Student: The target is a HicB family antitoxin of a type II toxin-antitoxin system, from a Polyangiaceae bacterium.

Target sequence: MKSGRGVRVVRQDDGKLAARLPGRPECVGYGTTDVEAIAELFAVRTELEGHDAPRLRPADDGGWWAESARHPGCTARGETPAEAIAAVRRMEERWR

Starting minibinder, 82 residues: MFYKEAKKYLRKYRETGGQDTDAYIQLIIRLLELAKSAPNEKVGKTLLFQFTKIVDSAGNPEALEFVLDTLEDFLDILEENQ

Here is the predicted structure of the unmutated complex.
Amino acid sequence: MKSGRGVRVVRQDDGKLAARLPGRPECVGYGTTDVEAIAELFAVRTELEGHDAPRLRPADDGGWWAESARHPGCTARGETPAEAIAAVRRMEERWR
Amino acid sequence: MFYKEAKKYLRKYRETGGQDTDAYIQLIIRLLELAKSAPNEKVGKTLLFQFTKIVDSAGNPEALEFVLDTLEDFLDILEENQ
């Protein structure tokens, strides 16, 4: 599936689809259909463009680290950017 | 689907920097309708998430502009691929 906004959808080796924005490696969504992958991509983009956006950085093993903008030192790991963000949001709920 | 209607009110709301209350109300109604009729659960959840970010960005014009721009891009893609 192609879009006029630069979104590219590519099938991964495991059969899942990855929707990506060019030049933004952390902006990626996954799914079993084009629409599902694109929806996850846009959830990630929405998080990353927010005022309190977590910082994402790649992990050595191909996953992702997210650090909370709300609580310094609050970090979490996920296999994908969406998973890392969800994990750090759960850590924030427990943070003192 | 009502993607054109949602985009119409989004543009009106965006043009006023979030000051057009009537456009805001209509945009919210259309987003809820789209989320309810979404082709899969993740689409609906993302639309609702973007709605919450519009609300959270009230009073911050730069943040609001980014969220509205992202929502417009998403609606464009959904319309193209319905």
């Amino acid at each position: 599936m192609k879009s006029g906004r630069g979104v590219r959808v590519v099938r991964q080796d495991d059969g899942k689809l990855a929707a990506r924005l060019p030049g933004r490696p952390e902006c990626v969504g996954y799914g079993t259909t084009d629409v599902e992958a694109i929806a996850e991509l846009f959830a990630v983009r929405t998080e990353l463009e927010g005022h309190d956006a977590p910082r994402l950085r790649p992990a050595d093993d191909g996953g992702w680290w997210a650090e909370s903008a709300r609580h310094p030192g609050c970090t979490a790991r996920g296999e994908t950017p969406a998973e890392a963000i969800a994990a750090v949001r759960r850590m924030e709920e427990r943070w003192r | 689907m009502f993607y054109k209607e949602a985009k119409k009110y989004l543009r009106k709301y965006r043009e006023t920097g979030g000051q057009d209350t009537d456009a805001y109300i209509q945009l919210i109604i259309r987003l809820l309708e789209l989320a309810k009729s979404a082709p899969n659960e993740k689409v609906g959840k993302t639309l609702l998430f973007q709605f919450t970010k519009i609300v959270d960005s009230a009073g911050n014009p730069e943040a609001l502009e980014f969220v509205l721009d992202t929502l417009e891009d998403f609606l464009d893609i959904l319309e193209e691929n319905q």

How does this design sit?

Tutor: Its third and fourth helices lie against a target helix. Binder T46, T70, F74 and I77 surround target F42. Binder K42 forms salt bridges with target E36 and E40, while binder D69 and D73 pair with target R45. However plausible, all structures and outcomes here are computed, not measured.

Student: How does F to Y at position 74 fare against the starting design, our first reference?

Tutor: Far worse, in the prediction. Either ring on helix 4 touches target I38, A39 and F42, though binder K42 loses its salt bridge to target E36. The added hydroxyl may be costly to bury in this nonpolar patch.

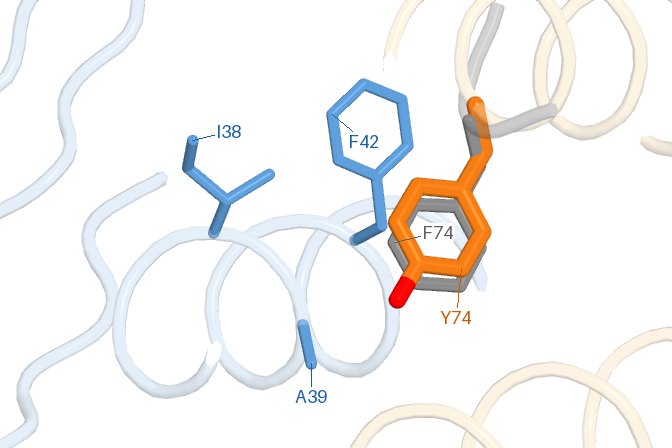
F to Y at position 74 near target I38, A39 and F42, with the old side chain gray, the new orange and target residues blue. Here and below, any dashes link polar atoms that lie close in one sampled model; a bond that most other predictions lack is treated as absent in the text.

Student: Describe the affinity change from Q to I at position 50.

Tutor: Predicted affinity rises, making this the reference. This helix 3 position gives up a hydrogen bond to target T46 and now only grazes it, while binder V43 gains contact with target V35. Perhaps the helix settles better without the long polar side chain.

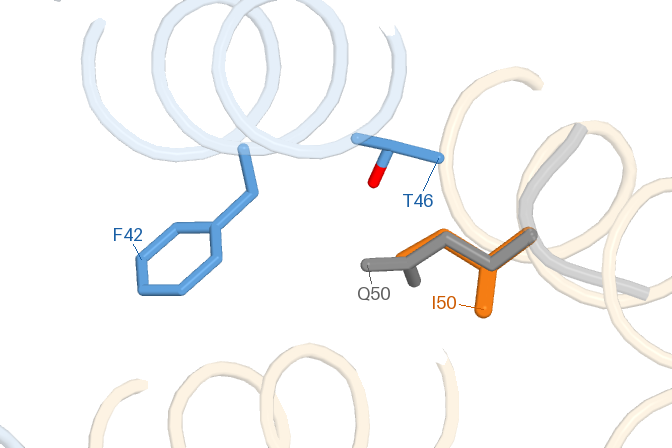
Q to I at position 50, near target F42 and T46.

Student: Does combining T to L at position 46, F to H at position 66 and D to Y at position 73 tighten binding?

Tutor: No, predicted binding is far weaker, with no reliable placement. Binder T46 had hydrogen-bonded to the backbone of target A39, binder F66 had brushed target E49, and binder D73 had paired with target R45. Losing polar anchors may matter, but no single substitution can be blamed.

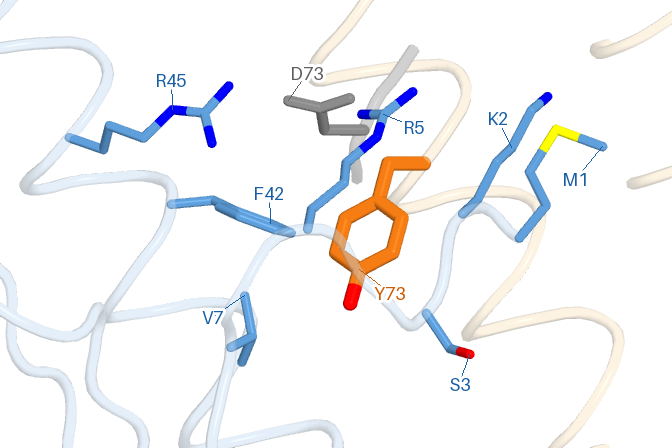
D to Y at position 73, near target R5, F42 and R45.

Student: Is V to I at position 67 worse than the reference?

Tutor: No, it is predicted to be equivalent, and is not kept. Valine, on helix 4, has no lasting contact, and the larger isoleucine only skims target T46. Elsewhere, a contact with target G4 appears and one with target V35 disappears.

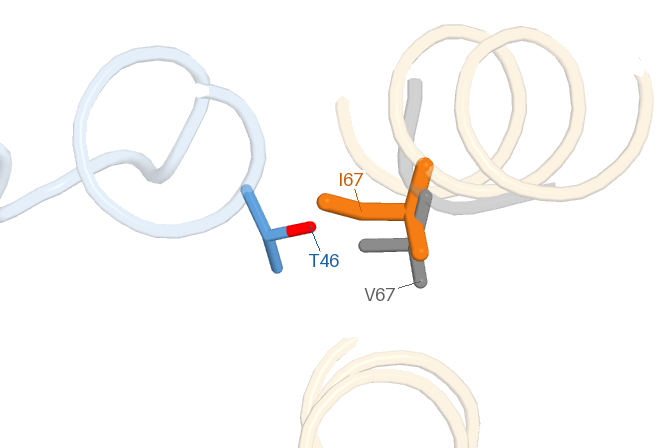
V to I at position 67, beside target T46.

Student: How does T to D at position 70 fare?

Tutor: It is predicted to fare far worse. Threonine, on helix 4, rests against target F42 and hydrogen-bonds to target R45 and E49. Aspartate gains a salt bridge to R45, but leaves F42 and brings negative charge near E49, which probably outweighs the gain.

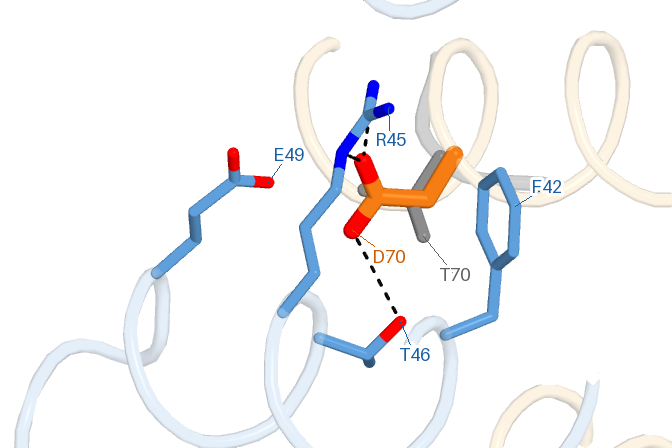
T to D at position 70, near target F42, R45, T46 and E49.

Student: What does T to W at position 70 do to affinity?

Tutor: Predicted affinity falls sharply, and no trustworthy bound arrangement emerges. The bulky indole probably cannot fit where threonine sits or reproduce its hydrogen bonds.

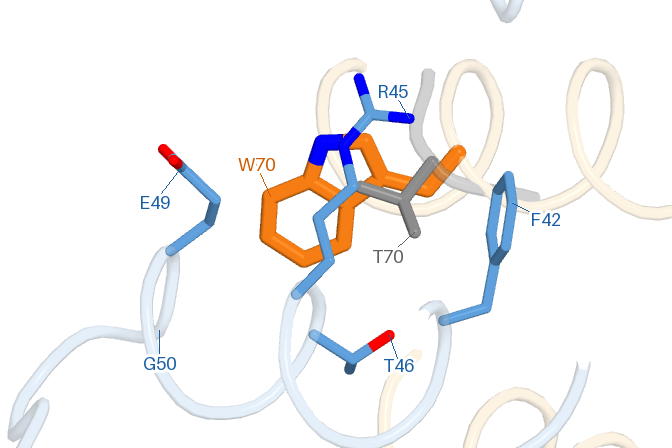
T to W at position 70, near target F42, R45 and E49.

Student: Is binding tighter with K to A at position 53, S to N at position 57 and I to T at position 77?

Tutor: Yes, it is modelled as tighter, and all three enter the reference. On helix 3, alanine eases away from target T46, while asparagine hydrogen-bonds to target H51, including its backbone, where serine had no stable partner. On helix 4, threonine keeps target I38 and F42 but loses V7. The new hydrogen bonds may help, though this round cannot apportion credit.

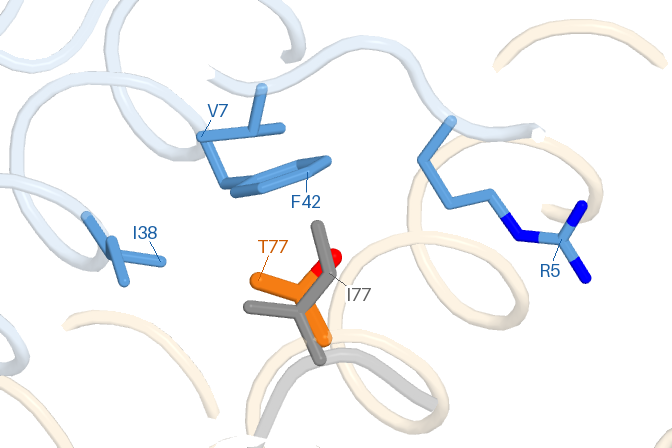
I to T at position 77, near target V7, I38 and F42.

Student: Is binding worse with K to E at position 42, F to K at position 74 and E to A at position 80?

Tutor: Yes, far worse by prediction, with no dependable pose. Glutamate replaces a lysine paired with target E36 and E40, inviting repulsion, and lysine replaces the ring covering the nonpolar patch. Either could be responsible. Binder E80 had only grazed target K2 and S3.

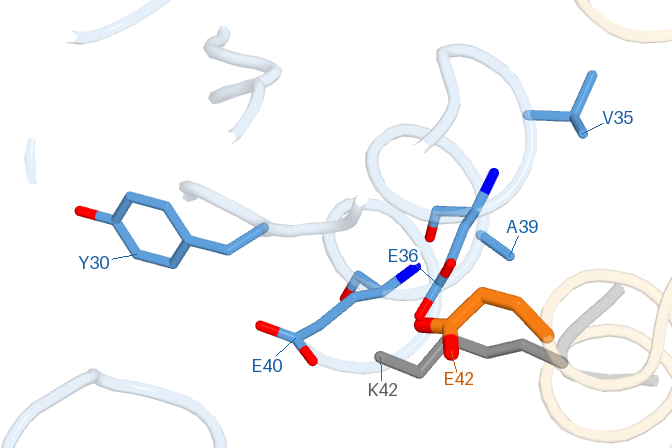
K to E at position 42, overlaid on the earlier design's pose, near target Y30, E36 and E40.

Student: How do N to R at position 40, F to Y at position 49 and F to M at position 74 fare together?

Tutor: Their computed binding is far worse. The loop arginine leans on target E36, and tyrosine adds a hydrogen bond to target E47 but leaves A43. Methionine keeps target F42 while losing I38 and A39. Poorer nonpolar coverage is a plausible cause.

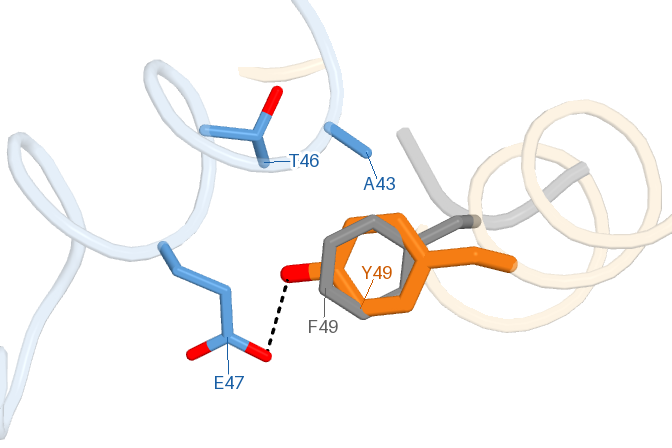
F to Y at position 49, near target A43, T46 and E47.

Student: Describe the effect of N to Q at position 40.

Tutor: Predicted affinity falls. The loop asparagine lightly touches target T33, V35 and E36, while the longer glutamine sits more firmly on T33 and V35. These contacts do not readily explain the drop.

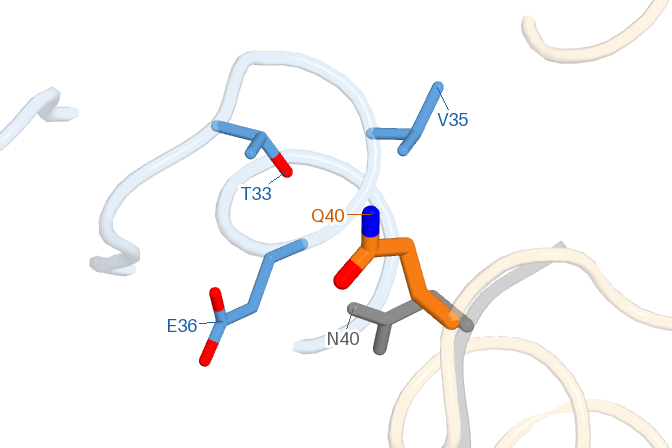
N to Q at position 40, near target T33, V35 and E36.

Student: Does N to D at position 60 give tighter binding?

Tutor: No, predicted binding is about as tight, so asparagine stays. This loop position's contact with target H51 becomes faint, apparently at little cost.

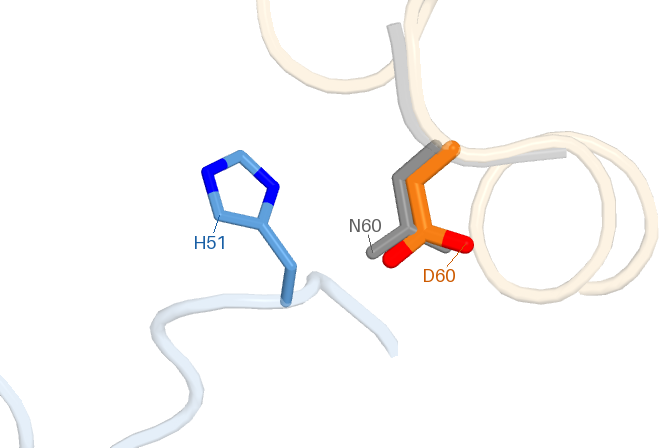
N to D at position 60, beside target H51.

Student: Is D to E at position 73 worse?

Tutor: Yes, it is predicted to be far worse. Aspartate, on helix 4, lies against target F42 and R45 and forms a salt bridge with the latter. Glutamate keeps only F42. With the charge unchanged, the extra length is the likely problem.

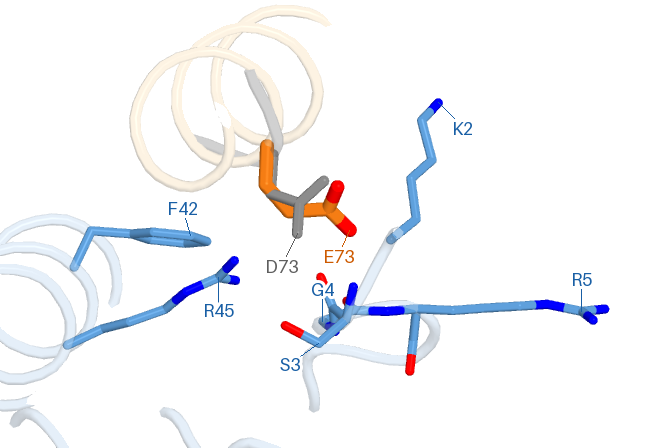
D to E at position 73, near target R5, F42 and R45.

Student: How does D to E at position 73 fare alongside F to E at position 49 and F to Y at position 66?

Tutor: Far worse, the prediction says. Binder E73 does pair with target R45 here, and binder Y66 only brushes target E49. Position 49 trades its packing against target A43, T46 and E47 for a like charge beside E47, which probably adds to the damage.

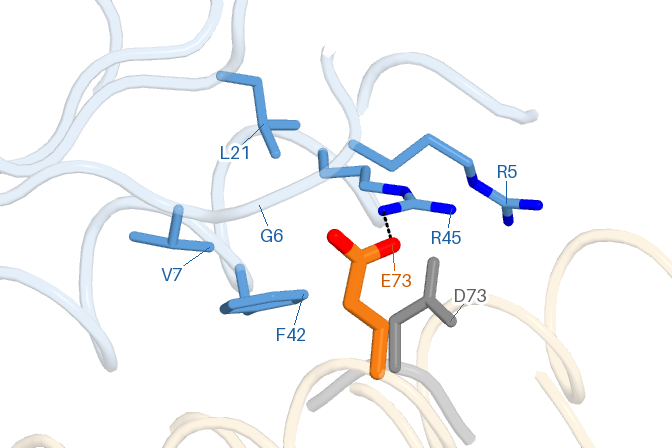
D to E at position 73, near target V7, F42 and R45.

Student: How does affinity change with V to I at position 67 on the current reference?

Tutor: Predicted affinity rises, and this becomes the reference. Isoleucine settles against target E49, which valine scarcely reaches, and binder T70 gains contact with target F42. The same substitution was neutral earlier, so the intervening changes may have repositioned helix 4.

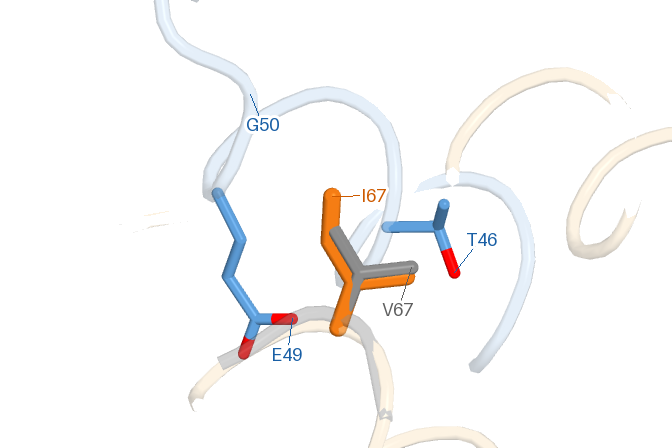
V to I at position 67, near target T46, E49 and G50.

Student: Do I to M at position 50, F to W at position 74 and D to E at position 76 tighten binding?

Tutor: No, modelled binding is far weaker. Methionine still touches target T46, but tryptophan loses target I38, and glutamate drops aspartate's salt bridge to target R5. Either loss on helix 4 could contribute.

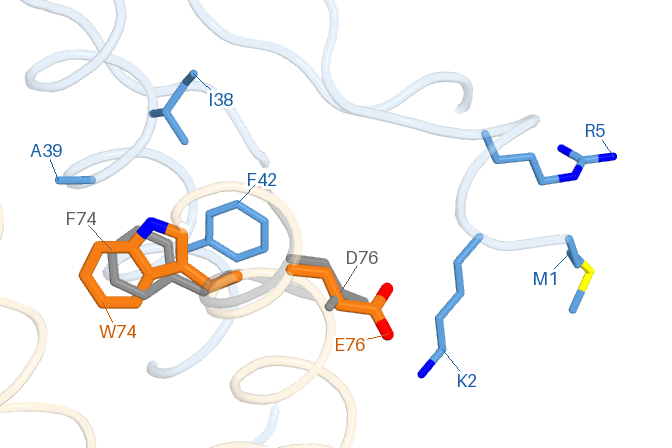
F to W at position 74 and D to E at position 76, near target R5, I38, A39 and F42.

Student: Is the design worse with T to S at position 70, F to A at position 74 and E to A at position 80?

Tutor: Yes, its expected binding is far worse. Serine loses target F42 and the hydrogen bonds to R45 and E49, while binder A74 cannot reach target I38 or A39. Position 80 has no lasting contact either way. The smaller side chains probably leave the interface underfilled.

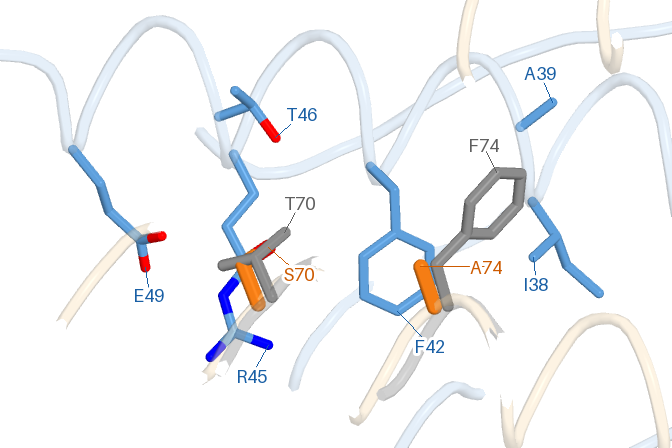
T to S at position 70 and F to A at position 74, near target I38, A39, F42 and R45.

Student: How does R to K at position 11 fare?

Tutor: About equally in the prediction, so arginine stays. Neither side chain, on helix 1, engages the target. Binder D69 loses its salt bridge to target R45 without evident penalty.

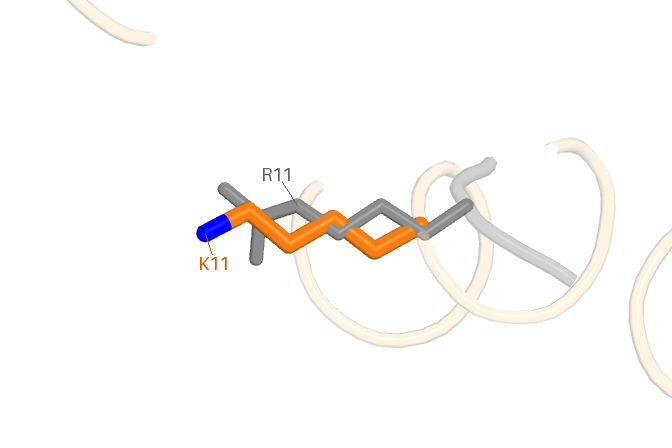
R to K at position 11, with no target residue close enough to draw.

Student: Describe the effect of D to E at position 73 on this reference.

Tutor: Predicted affinity falls. Glutamate keeps target F42 and the salt bridge to R45, but no longer lies against R5 or R45. Every E73 variant loses that packing with R45, suggesting that fit matters beyond charge.

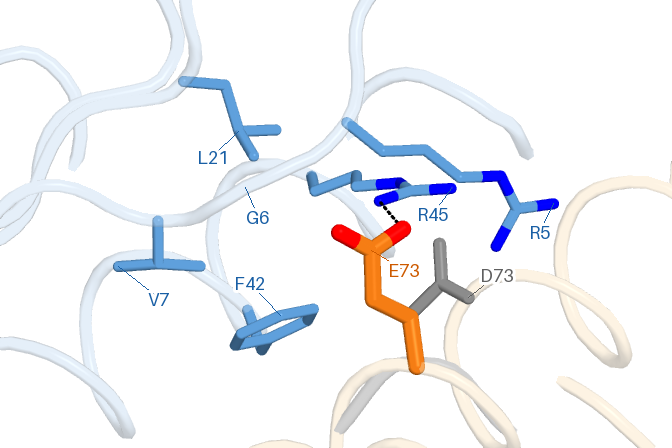
D to E at position 73, near target R5, V7, F42 and R45.

Student: Does F to L at position 49 give tighter binding?

Tutor: No, computed binding is about the same, and phenylalanine stays. Leucine covers the same target A43, T46 and E47, so this helix 3 site seems not to need a ring.

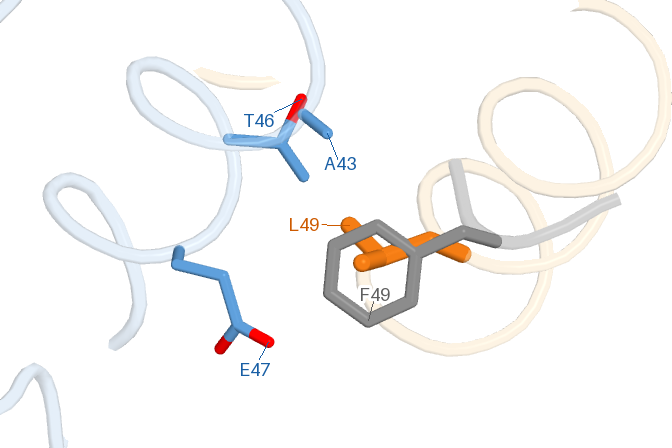
F to L at position 49, near target A43, T46 and E47.

Student: Which design is best overall?

Tutor: The one with Q to I at position 50, K to A at position 53, S to N at position 57, V to I at position 67 and I to T at position 77. It is predicted to bind far better than the start, with a confidently modelled interface.

Its sequence: MFYKEAKKYLRKYRETGGQDTDAYIQLIIRLLELAKSAPNEKVGKTLLFIFTAIVDNAGNPEALEFILDTLEDFLDTLEENQ

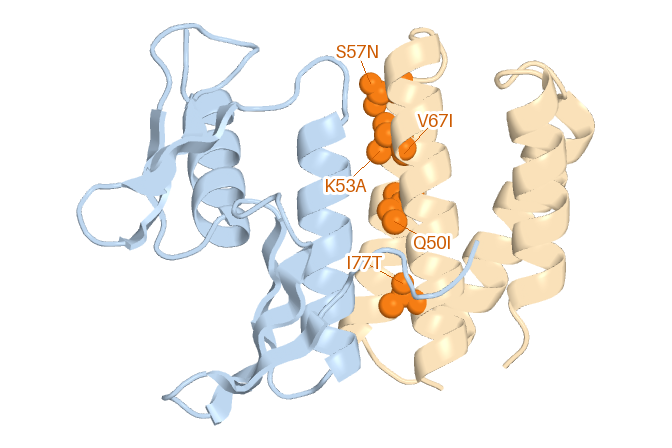
The final complex, with the target pale blue, the binder pale orange and side chains that differ from the start as orange spheres.

Student: What does this target want from a binder?

Tutor: The predictions favor a close fit around target I38, A39 and F42. That means phenylalanine at binder position 74, flanked by small, hydrogen-bonding threonines at 70 and probably 46. Around this core they favor complementary charges: a short aspartate at 73 for target R45 and, less certainly, lysine at 42 for target E40 and aspartate at 76 for target R5.

They also favor isoleucine at binder positions 50 and, depending on context, 67, with phenylalanine or leucine at 49. Binder N57 reaches target H51, but is supported only together with A53 and T77. They discourage resizing the core side chains, adding polarity at 74, lengthening the acid at 73, and placing negative charge beside target E40, E47 or E49.